Sequence changes in a nanobody designed against a Clostridium FeoA-like protein

An arginine projects from a loop just beyond a strand of the target, the ferrous iron transporter FeoA-like domain-containing protein from Clostridium, and marks the site studied here. All structures and outcomes were computed rather than measured, with each change judged from a prediction of the interface.

Target sequence: MTIYNMKVGQTGTVRDIIGDPRLAKRLKALGCVKGTQVKIKLVAPLGDPILISFRGFDLAIRKNDAKNIYLNV

Starting nanobody sequence: QVQLQESGGGLVQPGGSLRLSCAASGSLSSDYYIGWYRQVPGKERELVATITGDGKANFADSARGRFTISRGNAKNTVYLQMNNLKPEDTAVYYCWSVRVYVPTNQTWGQGTQVTVSS

Structure prediction before any mutation:
Amino acid sequence: MTIYNMKVGQTGTVRDIIGDPRLAKRLKALGCVKGTQVKIKLVAPLGDPILISFRGFDLAIRKNDAKNIYLNV
Amino acid sequence: QVQLQESGGGLVQPGGSLRLSCAASGSLSSDYYIGWYRQVPGKERELVATITGDGKANFADSARGRFTISRGNAKNTVYLQMNNLKPEDTAVYYCWSVRVYVPTNQTWGQGTQVTVSS
Repeated sequence: MTIYNMKVGQTGTVRDIIGDPRLAKRLKALGCVKGTQVKIKLVAPLGDPILISFRGFDLAIRKNDAKNIYLNV
Repeated sequence: QVQLQESGGGLVQPGGSLRLSCAASGSLSSDYYIGWYRQVPGKERELVATITGDGKANFADSARGRFTISRGNAKNTVYLQMNNLKPEDTAVYYCWSVRVYVPTNQTWGQGTQVTVSS
């Protein structure tokens, strides 16, 4: 299940990040890697952007990137 | 992190119009989403409209068809045009922005009161 398909308040653990390797590098630098627990905090109109939280802080993600982040729910 | 200053709130009769402005302290790149939340006393803030750095606008169902959101020519100002206002639109309106992929980078304005009364 991708972050894009999740609802506010749902949690999951990062399974895989596909597509643009710059997305994976950026998330890794922030401590969001395979196994990291993520919570959906806010879904803006039409799913863009989406705010997630992990490790005590929030991060805004574009819709197209949210479609490439897979979680185990 | 940018600072946001709202203006344009006030008292208007039902069916009237108001234009809210949100001025940002710095240049807004395509990394930023800017939008408007509103808060009715006793309720949580709700997101009304957003606009991206490249001009794509999205609206909550309650605003669709009555509100428009745009960026000014200088691109440091965002406008919320509110038409056909109803008493249910009475709230404090907050400008909001977030920069994608910057941790904990949400910014709120101080709020501007919009009152729609017959």

Numbering runs sequentially along each chain, without an antibody scheme. The arginine, target R62, began in a salt bridge with binder D31 of CDR1. The binder's CDR3 lay along the target strand from F57 to I61, while other binder residues met the target loop from A44 to P49.

The first change, V100->I, replaced a CDR3 valine that rested against target A60 and R62. Computed binding went down. The complex could not be modelled with confidence, so the new contacts were unknown, but there may have been little room for an extra methyl group.

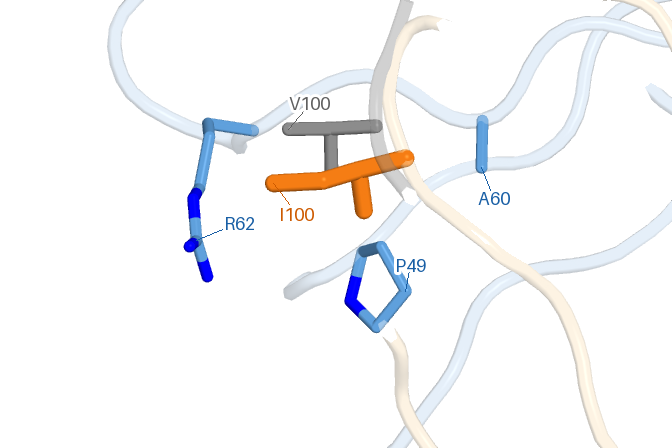
V100->I beside target P49, A60 and R62, with the old side chain in gray, the new one in orange and target residues in blue. Here and below, any dashes link polar atoms that lie close in one sampled model; the description keeps to bonds found in a majority of the models.

In Y33->L/W96->N, the CDR1 tyrosine had hydrogen-bonded to target D48 and lain against D48 and P49, while the CDR3 tryptophan had grazed target P49 and L51. The design underperformed the start in silico. No reliable placement emerged. Leucine cannot supply the tyrosine's hydrogen bond, but the loss of either aromatic side chain could have been responsible.

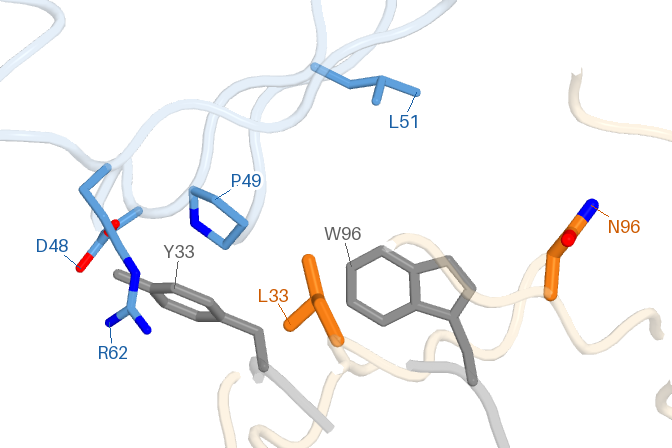
Y33->L/W96->N with target D48, P49, L51 and R62.

Y33->R/T104->I changed the same tyrosine along with a CDR3 threonine whose backbone hydrogen-bonded to that of target D58. Predicted affinity decreased sharply. The binding geometry was too uncertain to interpret, and any attraction between arginine and the acidic target D48 was apparently insufficient to offset the pair's cost.

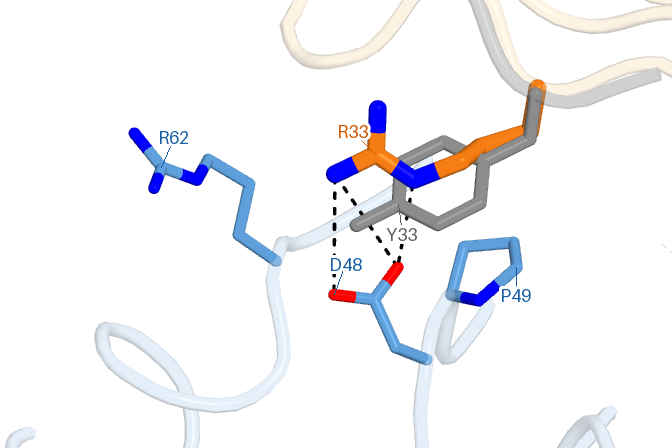
Y33->R with target D48, P49 and R62.

T104->N altered only the threonine paired with target D58. This design came out ahead in the prediction and became the best design so far. Asparagine kept the backbone pairing, added a side-chain hydrogen bond to the D58 backbone and leaned on target F57. Its amide probably fastened CDR3 more securely to the strand.

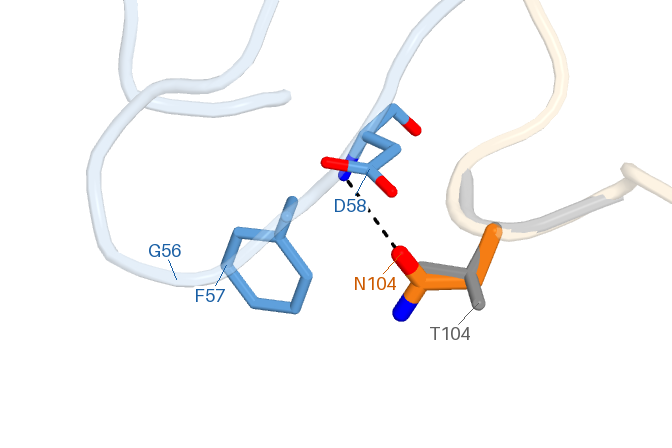
T104->N with target G56, F57 and D58.

On that background came Y33->F/F59->I. Binder Y33 by now hydrogen-bonded to target R62 as well as D48, and F59 in CDR2 only brushed target P45. Computed binding was essentially unchanged, and the pair was not kept. F33 lay against target D48, P49 and R62 without hydrogen bonds, and I59 remained peripheral, suggesting that the ring at position 33 mattered more than its hydroxyl.

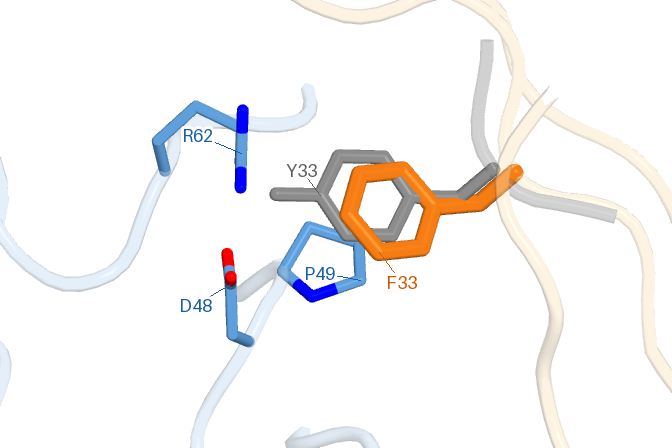
Y33->F with target D48, P49 and R62.

N104->L exchanged the asparagine that touched target F57 and bonded to the D58 backbone. Computed binding went down steeply. Leucine preserved the F57 contact and the backbone pairing but lost the side-chain hydrogen bond. Since the two residues are similar in size, the polar amide was the likely source of asparagine's advantage.

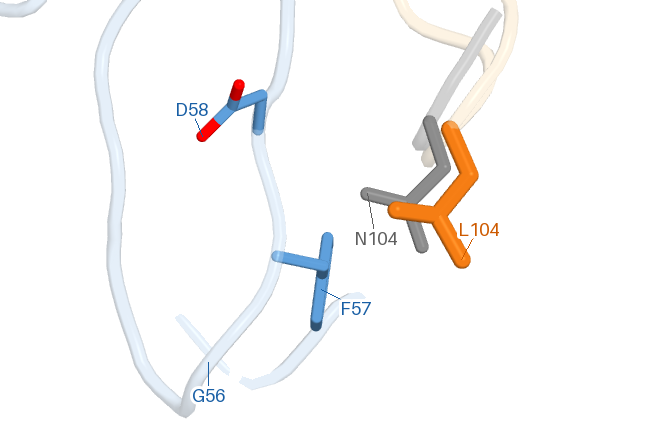
N104->L with target G56, F57 and D58.

N58->G/P103->L replaced a CDR2 asparagine lying against target P45 and L46 and a CDR3 proline lying against target L30, F57 and L59. Predicted affinity increased, and both changes were carried forward. L103 retained the proline's partners and also reached target F54, G58 made only glancing contact, and binder W96 settled against target L42. Better filling of the hydrophobic patch was a plausible cause, although neither change was tested alone.

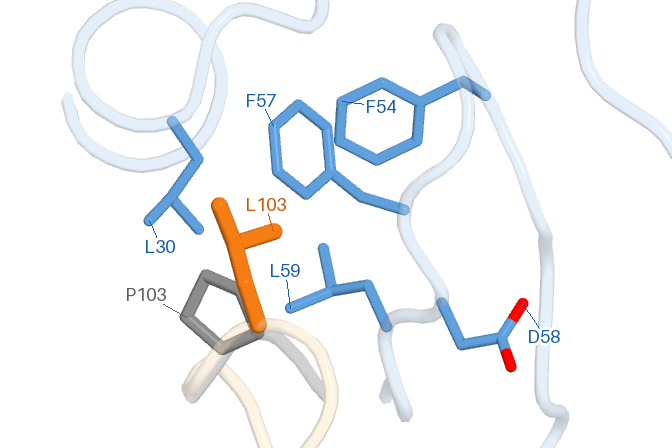
P103->L with target L30, F54, F57, D58 and L59.

I34->V/N105->S involved residues in CDR1 and CDR3 that had no persistent contact with the target. The design outperformed the best design so far in silico and took its place. Neither new residue engaged the target steadily, and framework L47 of the binder lost its contact with target P45. The contacts did not explain the gain.

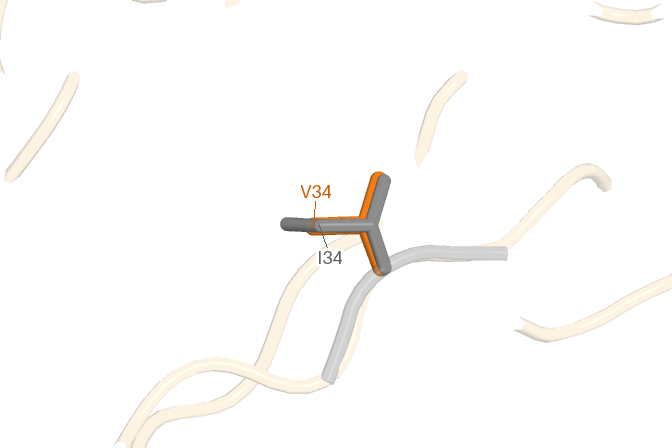
I34->V, with no target residue near enough to be drawn.

In D31->Y/T50->I, the aspartate had formed the salt bridge with target R62, and the CDR2 threonine had touched target P45. The prediction came out about level, and neither change was retained. Y31 found no steady partner, whereas I50 met target A44 and P49, and binder L47 returned to P45. Either the salt bridge contributed little or the new nonpolar contacts compensated for it.

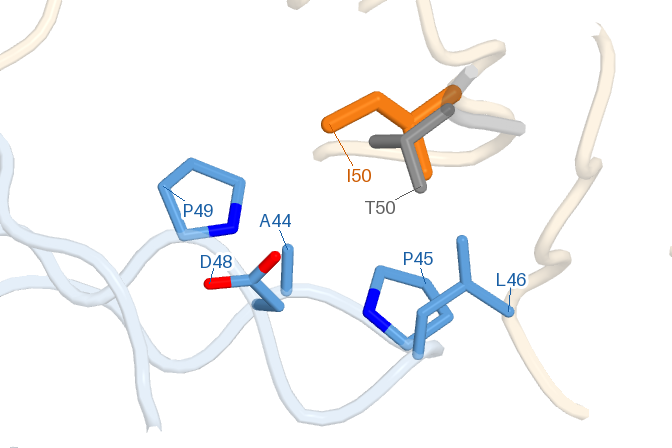
T50->I with target A44, P45, L46, D48 and P49.

G58->F/V100->L changed the glycine that skimmed target P45 and L46 and the valine beside target A60 and R62. The design came out far behind in the prediction. F58 rested on target L46 and L100 added target I61 to the valine's contacts, but R62 lost its salt bridge to binder D31 and its hydrogen bond to binder Y33. Extra bulk at position 100 may have disturbed the arginine, consistent with the isoleucine result, though F58 could also have contributed.

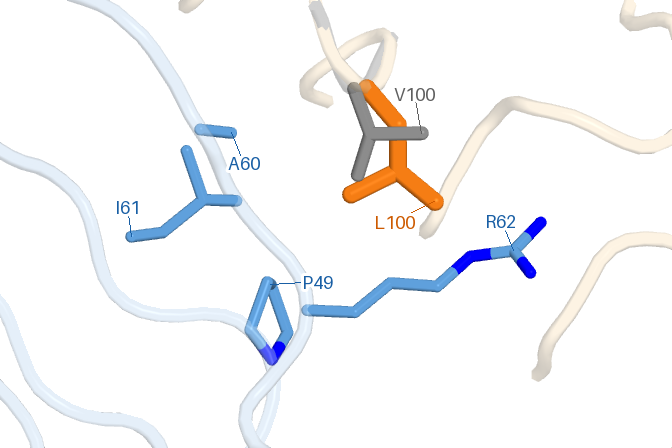
V100->L with target P49, A60, I61 and R62.

Y33->F/L103->T altered the tyrosine bonded to target D48 and R62 and the leucine seated among target L30, F54, F57 and L59. Predicted affinity decreased greatly. F33 kept its ring contacts without the hydrogen bonds, and T103 reached only L30 and F57. Binder D31 lost its salt bridge, and binder Q106 left target L51. Because F33 had been tolerated in an earlier pair, the smaller, more polar threonine was the likelier cause.

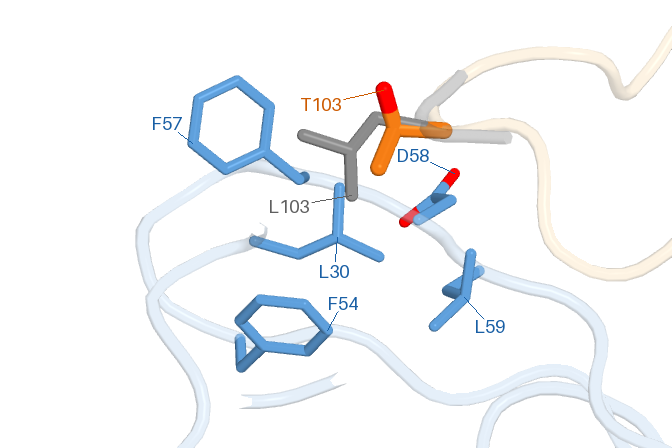
L103->T with target L30, F54, F57, D58 and L59.

V98->A/L103->A changed that leucine together with a CDR3 valine in contact with target A60. Computed binding went down by a wide margin. A98 scarcely reached A60, A103 retained only target F57, and the salt bridge to R62 was again absent. New contacts elsewhere, including binder Y37 against target L42, seemingly could not replace the nonpolar surface removed from CDR3.

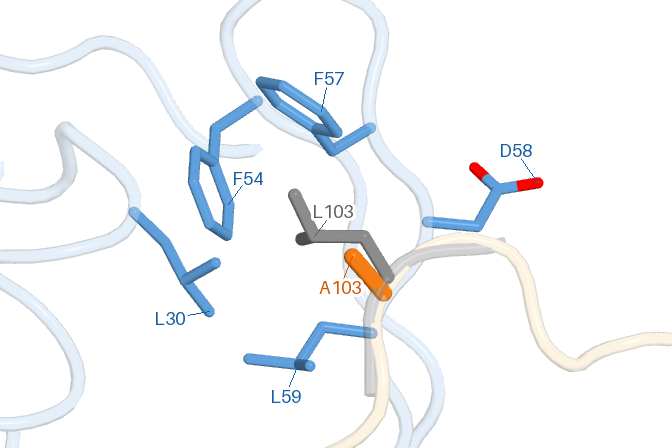
L103->A with target L30, F54, F57, D58 and L59.

Y101->E/N104->I replaced the asparagine at target F57 and D58 and a CDR3 tyrosine nestled against target R26, I61, R62 and D65. That tyrosine had also hydrogen-bonded to D65 and the R62 backbone, while its own backbone paired with target A60. The design underperformed heavily in silico, and its position on the target was uncertain. Glutamate would remove the ring and bring negative charge near D65, but the simultaneous loss of the N104 amide left its share unresolved.

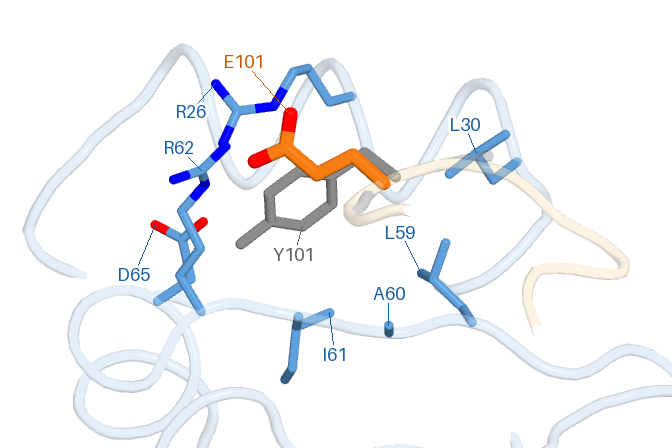
Y101->E with target R26, L30, L59, A60, I61, R62 and D65.

In T50->M/N104->L, the threonine had rested on target P45 and the asparagine had bonded to the target D58 backbone. Predicted affinity decreased markedly. M50 contacted target A44 and P49, L104 lacked the side-chain hydrogen bond, and binder L103 slipped away from target F54. N104->L alone had already caused a large drop and could account for this one.

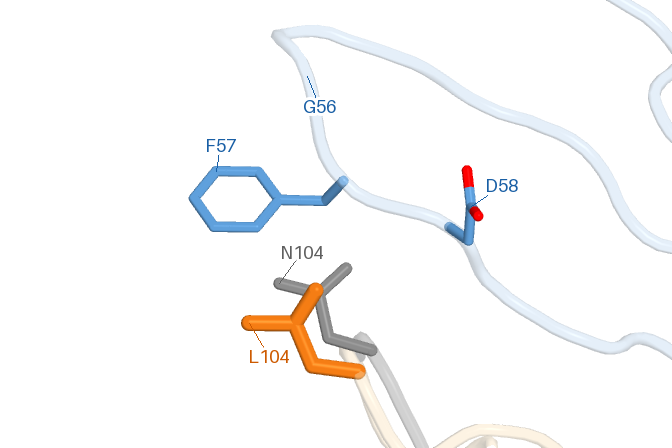
N104->L with target G56, F57 and D58, in the design that also carried T50->M.

L103->G was a single change to the leucine covering target L30, F54, F57 and L59. Computed binding went down. Glycine merely grazed target D58 and L59, supporting a role for the leucine side chain. The loss was smaller than in the threonine and alanine designs, so their accompanying changes may have added to the cost, or glycine's flexibility may have softened it.

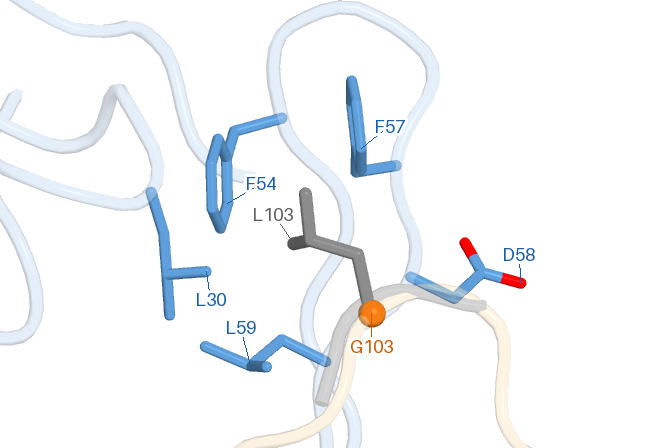
L103->G with target L30, F54, F57, D58 and L59.

G58->N/N104->P changed the glycine near target P45 and L46 and the asparagine paired with target D58. The design finished far behind in the prediction. Binder N58 regained target P45, but P104 hardly touched D58. Binder Y33 shifted from target D48 toward A44 and P45, and the salt bridge to R62 disappeared. Proline has neither a backbone NH nor a side-chain amide, so it probably broke the strand pairing.

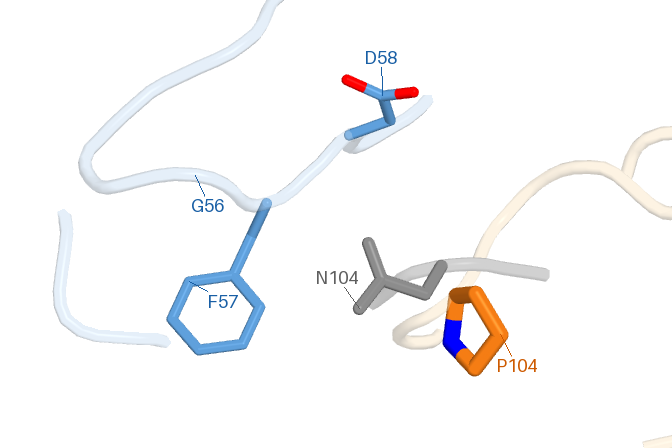
N104->P with target G56, F57 and D58.

The best design overall carried I34->V/N58->G/P103->L/T104->N/N105->S. It far outperformed the start in silico, and its interface was predicted with confidence.

Final nanobody sequence: QVQLQESGGGLVQPGGSLRLSCAASGSLSSDYYVGWYRQVPGKERELVATITGDGKAGFADSARGRFTISRGNAKNTVYLQMNNLKPEDTAVYYCWSVRVYVLNSQTWGQGTQVTVSS

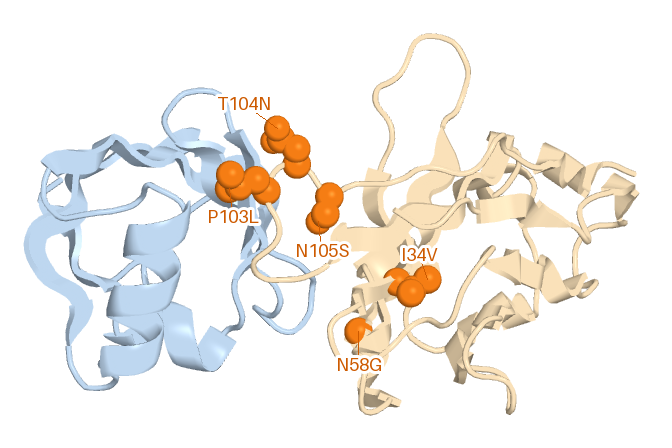
The whole final complex, with the target in pale blue, the binder in pale orange and side chains that differ from the start as orange spheres.

Overall, the predictions favored a CDR3 paired with the backbone of target D58 and A60 through binder positions 104 and 101. They favored asparagine at 104 for its additional hydrogen bond, and leucine at 103 to cover target L30, F54, F57 and L59. The best design also retained tyrosine at 101 against target R26 and D65, compact valines at 98 and 100 over target A60, and an aromatic ring at 33 against target D48 and P49. Binder positions 31, 50 and 59 appeared more tolerant, although they were varied only in paired changes. The predictions argued against leucine at 104, isoleucine at 100 and glycine at 103. With less certainty, because other changes accompanied them, they also disfavored isoleucine or proline at 104, leucine at 100, alanine or threonine at 103, an acid at 101 and loss of the ring at 33.